Q: The target is a START-like domain-containing protein from Bacteroidota, and the binder is an antibody Fv.

Target: MKKSKIKIEYPLNNASLTILWNSIGTQYGLSEWFADEVTVDDTTYTFRWDDWEQEARLLHLRQNSYIRFQWEEDKGTDAYFEIKIVTSELTRELVLQVTDYAGPEEGDEVILLWNKSVEKLRRLTGM

Starting design: VH: EVQLVQSGAEVKKPGASVKVSCKASGYTFTKHWMHWVRQAPGQGLEWIGGIRPKNGKTKYRQKFQGRVTMTADTSTSTVYMELSSLRSEDTAVYYCARGPDKSTGVVSFFLLAVWGQGTLVTVSS VL: DVQVTQSPSSLSASVGDRVTITCRSSQSLFAQRRFKALSWYLHKPGKAPQLLIYEASKRASGVPDRFSGSGSGTDFTLTISSLQPEDFATYYCMQHTGGTVTFGQGTKVEIK

The two are predicted to dock like this:
Amino acid sequence: MKKSKIKIEYPLNNASLTILWNSIGTQYGLSEWFADEVTVDDTTYTFRWDDWEQEARLLHLRQNSYIRFQWEEDKGTDAYFEIKIVTSELTRELVLQVTDYAGPEEGDEVILLWNKSVEKLRRLTGM
Amino acid sequence: EVQLVQSGAEVKKPGASVKVSCKASGYTFTKHWMHWVRQAPGQGLEWIGGIRPKNGKTKYRQKFQGRVTMTADTSTSTVYMELSSLRSEDTAVYYCARGPDKSTGVVSFFLLAVWGQGTLVTVSS
Amino acid sequence: DVQVTQSPSSLSASVGDRVTITCRSSQSLFAQRRFKALSWYLHKPGKAPQLLIYEASKRASGVPDRFSGSGSGTDFTLTISSLQPEDFATYYCMQHTGGTVTFGQGTKVEIK
């Protein structure tokens, strides 16, 4: 089944670039909101939860900007997920942009999962 | 290759306890949760709980909370399930089970791919 | 707790028949970052259960291709395209989301 691209934006309040980058671009930061544990071996990230774990390969990282991964399940396809920090030209506030891919009829579930994770990030950081 | 070998059948009286063992081989013992599932005569499969051998963390079905204890011995790659205050309705075949080897980079700790041979526990007066 | 309910409770079929078993969950089983936390098991008296299907639609190693699974969200189906003599057994669906495991009540497939 071919997956389709999804983009989600999360406007942030009083966000710090440094704090936000430490949250999305580091092993420790991701382990506070995205997963329960994160381990890294070279470019392979293992994200763990109580009931399962999942491996992803780091595709690209640009400090203070974005981090992009591909789940091992998606290897050989165009699918990836990405967490990116941008500045809104209208509000001049930081915005968290998420790109992901979802199979047919799975888009709403993927969005709900991201909303839940980002809500945890907002609570932890006050953004 | 991957094997789960359980201890032998037990006959117990009501009110006693039973401790069933499950010895694992052929894989890294601490990488997977081990689960216990039972089937009473004429009944379906019933999950009892599981343990993560790496740190001893357990999750039990609420029905068994207070009566079941699971432990793991990493030096012998063995998991134990002890059920106390036995009743006649605890008569069942008890299975240990663990999750699959990684196939797509996803490992569900609660998927039951490999099963032990089963241990009959009979509770009778 | 997430509940799963199978239908039918039992069925009679002949070798060569197409068999369909359904499993309904009280909550969506689209778990943590894209796997469907539903699996199917085969169980015969005196033997250990055998994993058939995981993540709703993926066949376990060594499982014949006459077994297929489908579904998403709350509604799932196991299909046996052409029933064989060794397929007479009890079939269970199982959910495993949120750190708990729940089996359906089982579907007994009997020879007609």

How does this design sit on the target?

A: Every structure and outcome here is inferred from computer predictions, not measured. Numbering runs sequentially along each chain; binder residues carry VH or VL, and untagged residues are the target's.

The third VH loop forms backbone hydrogen bonds with an acidic stretch at Asp51, Glu53 and Glu55, while VH Lys57 and VH Lys59 pair with Asp50. The first VL loop covers Trp52 and reaches the helix bearing Glu109 and Leu113. Each round is compared with the reference, the best design so far.

Q: VH Lys102 forms a salt bridge with Glu55. What does swapping it to Val do?

A: Predicted affinity decreases, and Lys stays. Valine cannot pair with an acid, which may be the cost, but the variant's placement is too uncertain to read contacts from.

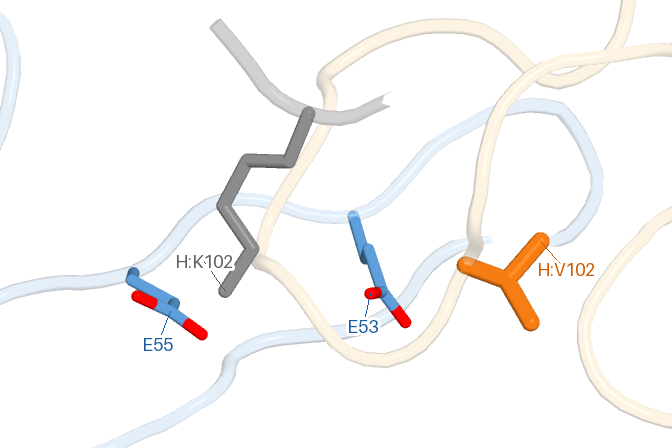
VH Lys102 to Val, overlaid on the earlier pose near Glu53 and Glu55, with the old side chain gray, the new orange and target residues blue. Throughout, dashed lines are the polar contacts of just the one model drawn; some don't hold up in repeat predictions, and the text doesn't count them.

Q: What about VH Arg52 to Tyr with VH Val107 to Ile? The arginine pairs with Glu37 but sits near Arg48, and the valine lies against Glu53.

A: The pair is predicted to be neutral and is not kept. Isoleucine preserves the packing and backbone bond to Glu53, while tyrosine finds no lasting contact. Losing an attraction and a repulsion together may even out.

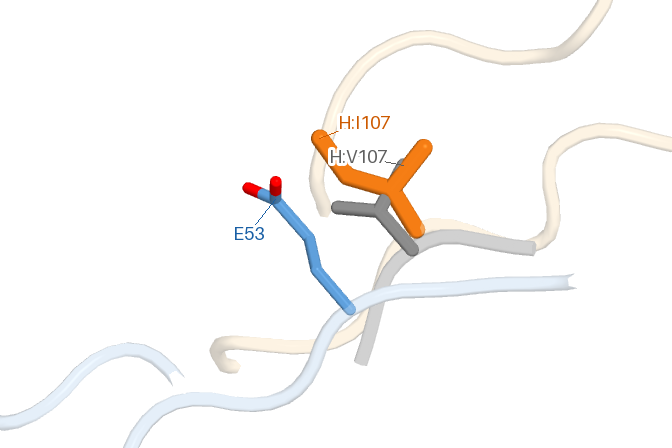
VH Val107 to Ile beside Glu53.

Q: VL Arg33 touches Phe34, Trp49, Trp52 and Trp71 and hydrogen-bonds to Ser117. Suppose it becomes Phe?

A: Computed binding holds level, so the reference stands. The ring has no consistent partner, suggesting that arginine's contacts contribute less than they appear to.

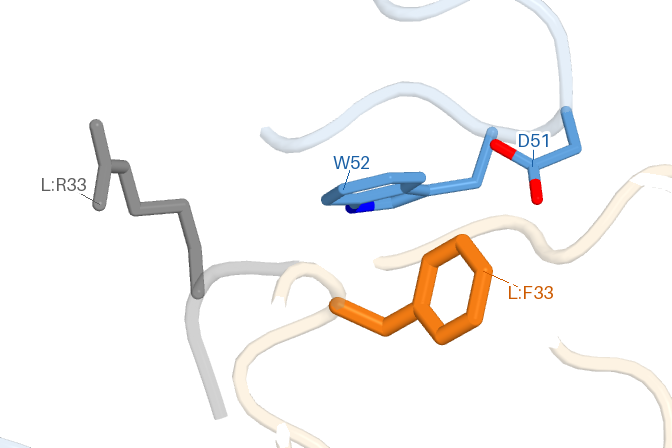
VL Arg33 to Phe near Asp51 and Trp52, with the old binder overlaid on the new pose.

Q: And VH Phe109 to Asn? The ring lies along Asp50, Asp51, Trp52 and Glu53, with a backbone bond to Asp51.

A: Predicted affinity increases, making this the reference. Asparagine keeps that bond, touches Asp51 and Glu53, and adds a hydrogen bond to the Asp50 backbone. This acidic turn probably welcomes an uncharged hydrogen-bond donor. Nearby, VH Lys102 loses its salt bridge.

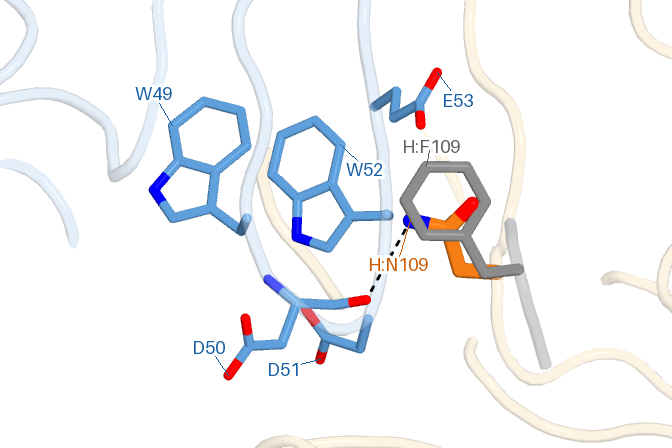
VH Phe109 to Asn along Trp49 through Glu53.

Q: VH Thr104 now only grazes Glu55 and Glu72, and VL Phe35 rests on Trp52. What comes of VH Thr104 to Asp plus VL Phe35 to Arg?

A: Computed binding goes up sharply, and both swaps are carried forward. The aspartate packs against Glu73 and bonds to it backbone to backbone. The arginine still covers Trp52 and adds a salt bridge to Glu73, while VH Lys102 regains Glu55. Engaging Glu73 from both chains plausibly explains the gain, though neither swap can be credited alone.

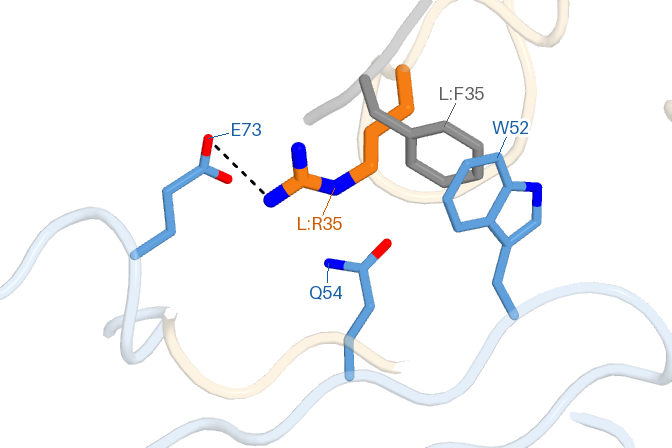
VL Phe35 to Arg among Trp52, Gln54 and Glu73.

Q: How about VH Gly105 to Phe with VL Arg33 to Asn? The glycine shares a backbone bond with Glu55, and the arginine now just brushes Gln54.

A: This scores far below the reference and is dropped. Phenylalanine keeps the bond and contacts Glu55 and Glu72; asparagine touches Trp52 and hydrogen-bonds to Gln54. Those added contacts don't explain the loss. Replacing glycine may strain the loop, but that swap isn't isolated.

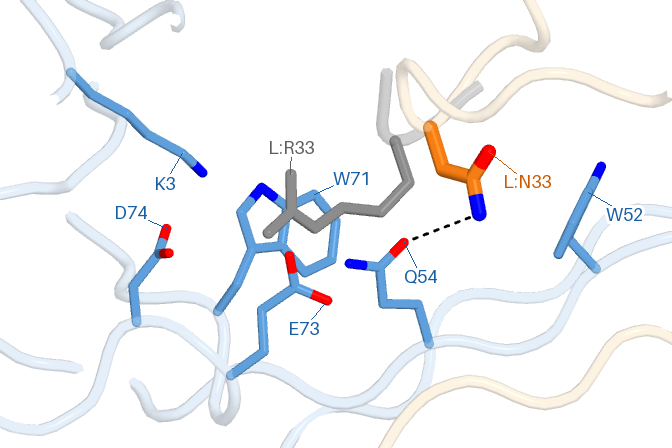
VL Arg33 to Asn, with Trp52, Gln54, Trp71 and Glu73.

Q: VH Ser108 touches Trp52, and VH Asn109 bonds to Asp50, Asp51 and now Glu53. What if they go to Val and His, respectively?

A: Predicted affinity is about the same, and neither is kept. Valine only skims Asp51 and Trp52. Histidine gives up the Asp50 bond but keeps the others and meets Trp52, so it may be a comparable polar partner.

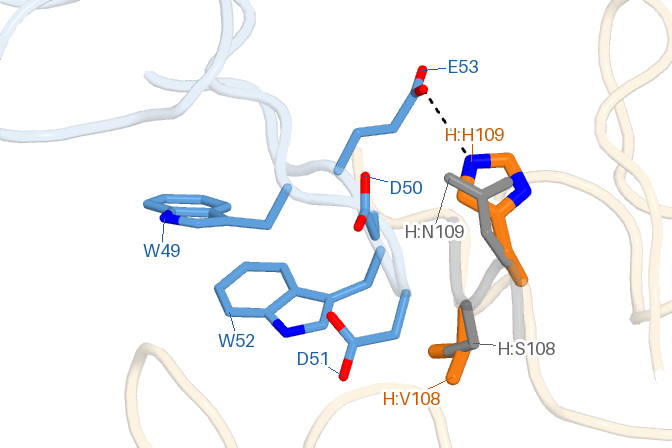
VH Ser108 to Val and VH Asn109 to His beside Trp49 through Glu53.

Q: What about VL Arg33 to Pro, given that arginine's faint contact with Gln54?

A: It scores level with the reference, which stays. Proline nestles against Trp49, Trp52 and Gln54, while VH Arg52 loses Glu37. Extra packing here seems to bring little net benefit.

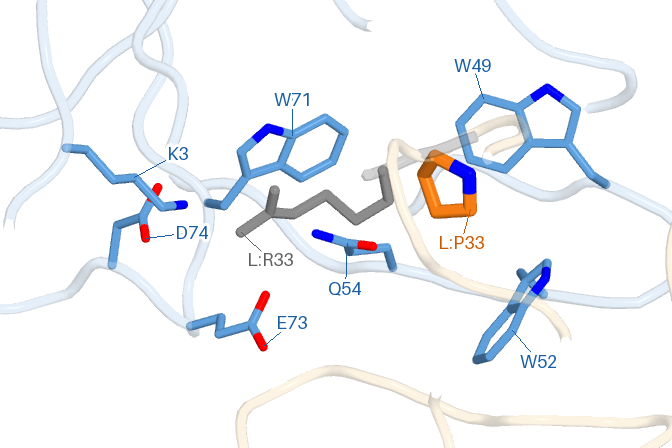
VL Arg33 to Pro near Trp49, Trp52 and Gln54.

Q: And VH Ser103 to Ile with VH Asn109 to Tyr? The serine has no regular partner, while the asparagine bonds to Asp50, Asp51 and Glu53.

A: The pair is predicted to be beneficial and becomes the reference. Tyrosine spans Asp50 through Glu53 as phenylalanine did, yet keeps hydrogen bonds to Asp51 and Glu53. VL Lys58 also gains a salt bridge to Glu73. A ring with a polar tip may suit the turn, although the isoleucine, still without a stable contact, could help indirectly.

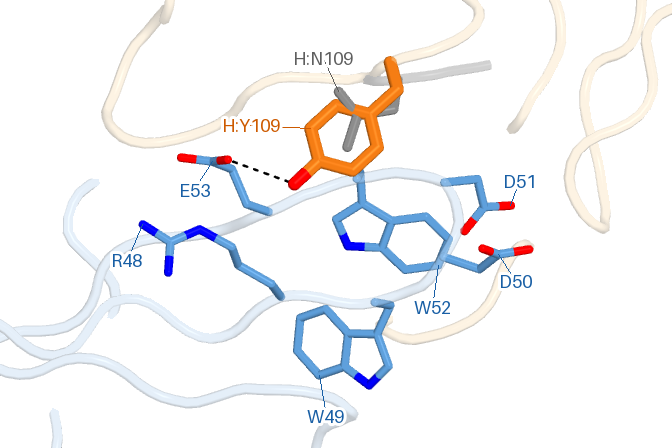
VH Asn109 to Tyr along Arg48 through Glu53.

Q: With VH Tyr109 spread across that acidic turn, what does swapping it to Arg do?

A: Computed binding goes down steeply, so Tyr remains. Arginine keeps the Asp51 backbone bond but leaves the turn's surface for Arg48, and VH Lys57 loses Asp50. Lost packing and like-charge repulsion are the likely costs: even an acidic patch can have a positive neighbour.

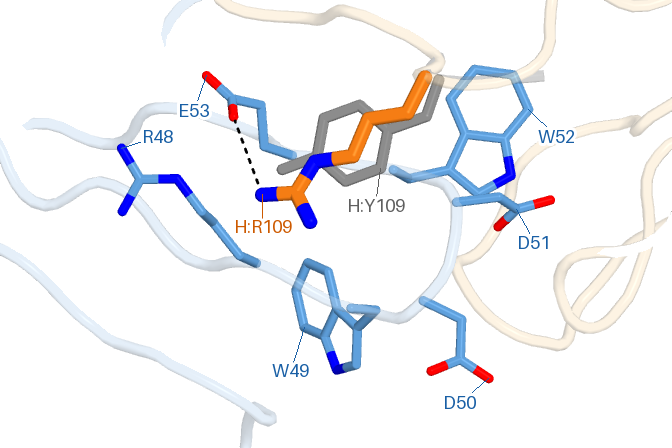
VH Tyr109 to Arg, with Arg48 through Glu53.

Q: VH Val106 rests on Gln54, and VH Phe110 on Asp51. How do VH Val106 to Thr and VH Phe110 to Leu fare together?

A: They are predicted to be strongly deleterious and are discarded. Threonine touches Gln54 and Trp52, and leucine still meets Asp51, so the local contacts offer little explanation. Elsewhere, VL Phe30 loses Leu113 and VL Lys58 loses Glu73. Either the added polarity or the missing ring could be responsible.

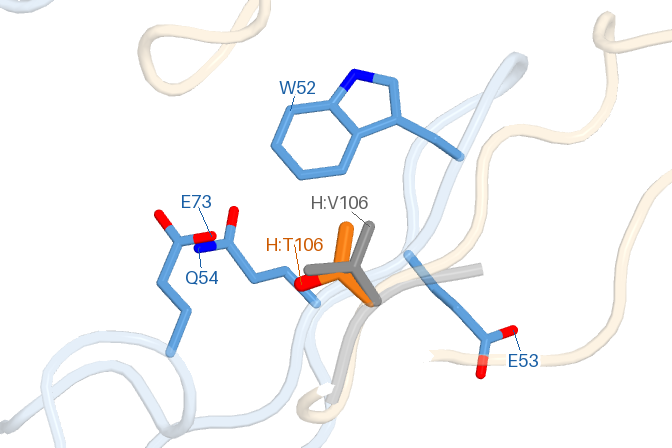
VH Val106 to Thr near Trp52, Glu53, Gln54 and Glu73.

Q: What of VH Ser108 to Met with VL Gly98 to Tyr? The serine now grazes Asp51 and Trp52, and the glycine's backbone bonds to Asp51.

A: Predicted affinity hardly moves, and the reference is unchanged. Methionine stays just as peripheral, and tyrosine trades the bond for a glancing touch. Both positions appear to tolerate bulk without profiting from it.

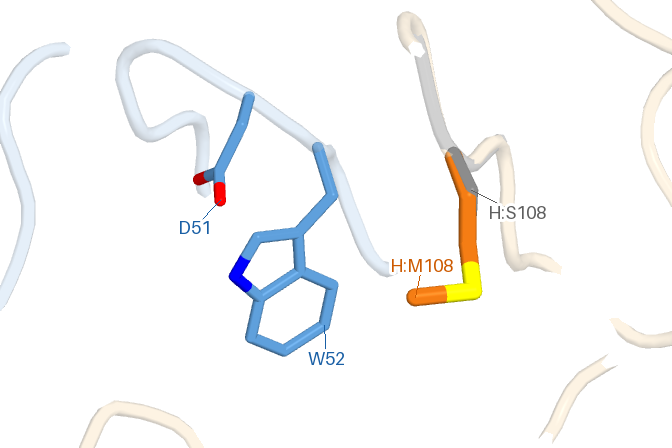
VH Ser108 to Met beside Asp51 and Trp52.

Q: Suppose VH Val106, lying against Gln54, goes to Asn on its own?

A: Predicted affinity decreases greatly, and Val is retained. Asparagine still contacts Gln54 and even hydrogen-bonds to Glu73. Perhaps burying a polar group costs more than that bond repays, which would also fit the threonine round.

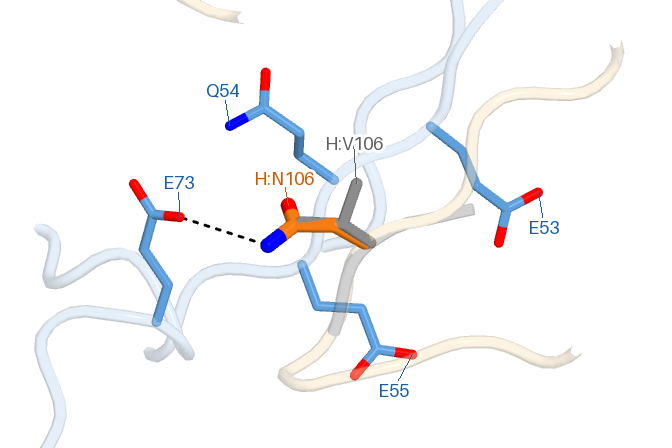
VH Val106 to Asn among Glu53, Gln54, Glu55 and Glu73.

Q: VL Arg35 covers Trp52, bonds to Gln54 and pairs with Glu73. What happens with Asn there?

A: The swap is predicted to be neutral, so Arg stays. Asparagine still touches Trp52 and reaches Glu73 through a hydrogen bond. A polar partner for Glu73 may be enough, without a full charge.

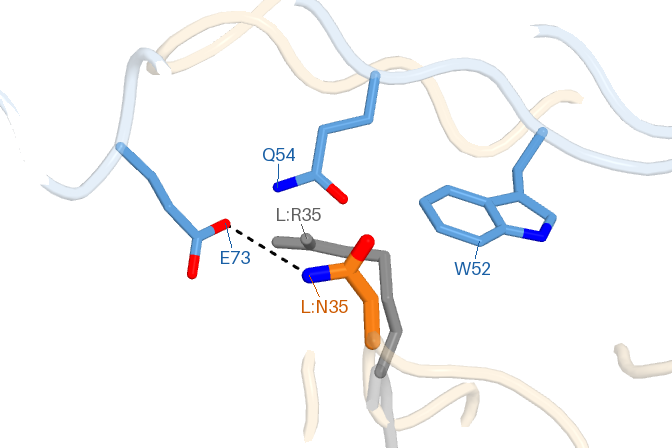
VL Arg35 to Asn, with Trp52, Gln54 and Glu73.

Q: VL Lys58 also forms a salt bridge with Glu73. And if it becomes Asn?

A: Computed binding is essentially unchanged, and the swap is left out. Asparagine makes no persistent contact, so this salt bridge seems dispensable, perhaps because VL Arg35 already serves Glu73.

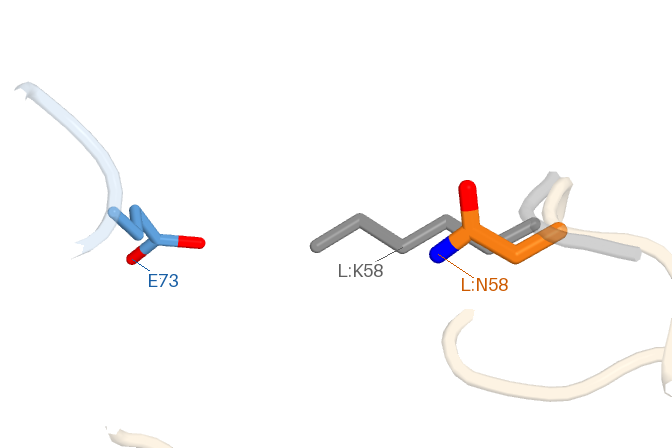
VL Lys58 to Asn, shown with Glu73.

Q: How about VH Tyr109 to Trp with VL Phe30 to Asn? The tyrosine covers Asp50 through Glu53, and the phenylalanine leans on Glu109 and Leu113.

A: The variant scores below the reference and is set aside. Tryptophan keeps the bonds to Asp51 and Glu53 but shifts toward Arg48, and both lysine bridges to Asp50 disappear. Asparagine lets go of the helix. Either disturbance could account for the drop.

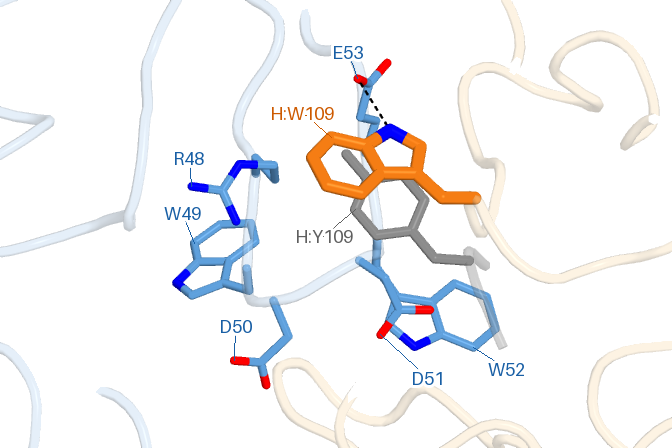
VH Tyr109 to Trp along Arg48 through Glu53.

Q: VL Gln32 lightly touches Trp49 and Leu113, and VL Arg33 now lies on Trp49 and Trp52. What do VL Gln32 to Asn and VL Arg33 to Phe give?

A: They score about even with the reference and aren't adopted. Asparagine meets Trp49 and bonds to Asp51, and phenylalanine settles among Phe34, Trp49, Leu113, Trp114 and Ser117. However, VL Arg34 trades Asp100 and the helix for Trp71 and Asp74, so gains and losses may cancel.

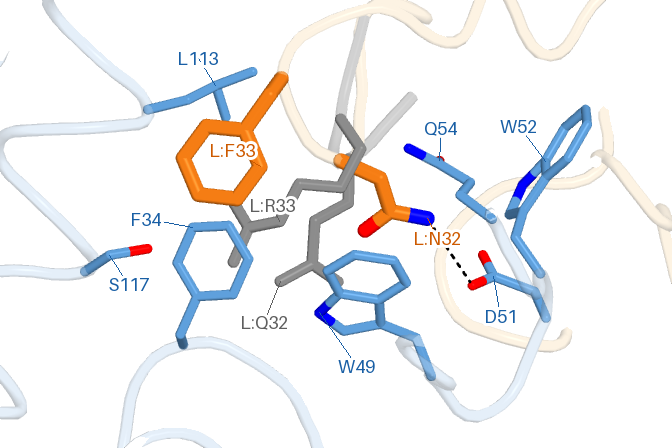
VL Gln32 to Asn and VL Arg33 to Phe near Phe34, Trp49, Asp51 and Leu113.

Q: Which design ranks highest overall?

A: The one carrying VH Ser103 to Ile, VH Thr104 to Asp, VH Phe109 to Tyr and VL Phe35 to Arg. Its predicted affinity is far above the start's, and its interface is modelled with confidence.

Its sequence: VH: EVQLVQSGAEVKKPGASVKVSCKASGYTFTKHWMHWVRQAPGQGLEWIGGIRPKNGKTKYRQKFQGRVTMTADTSTSTVYMELSSLRSEDTAVYYCARGPDKIDGVVSYFLLAVWGQGTLVTVSS VL: DVQVTQSPSSLSASVGDRVTITCRSSQSLFAQRRRKALSWYLHKPGKAPQLLIYEASKRASGVPDRFSGSGSGTDFTLTISSLQPEDFATYYCMQHTGGTVTFGQGTKVEIK

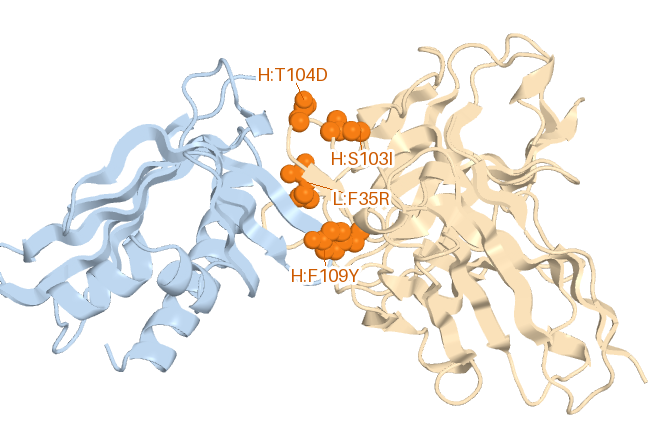
The whole complex, with the target pale blue, the binder pale orange and side chains that differ from the start as orange spheres.

Q: So what does this target want from a binder?

A: The predictions favor a VH loop whose backbone pairs with Asp51, Glu53, Glu55 and Glu73. Along it, they prefer lysine at VH 102 facing Glu55, nonpolar valine at VH 106 against Gln54, and an uncharged hydrogen-bonding side chain at VH 109, tyrosine in the best design. They also favor aspartate at VH 104 together with a polar residue at VL 35 that touches both Trp52 and Glu73.

They disfavor valine at VH 102, asparagine at VH 106, and arginine at VH 109, within reach of Arg48. Paired swaps suggest, less firmly, keeping VH Gly105, VH Phe110 and VL Phe30. VH 108, VL 33 and VL 58 look more permissive, and extra contacts alone are no guarantee of higher predicted affinity.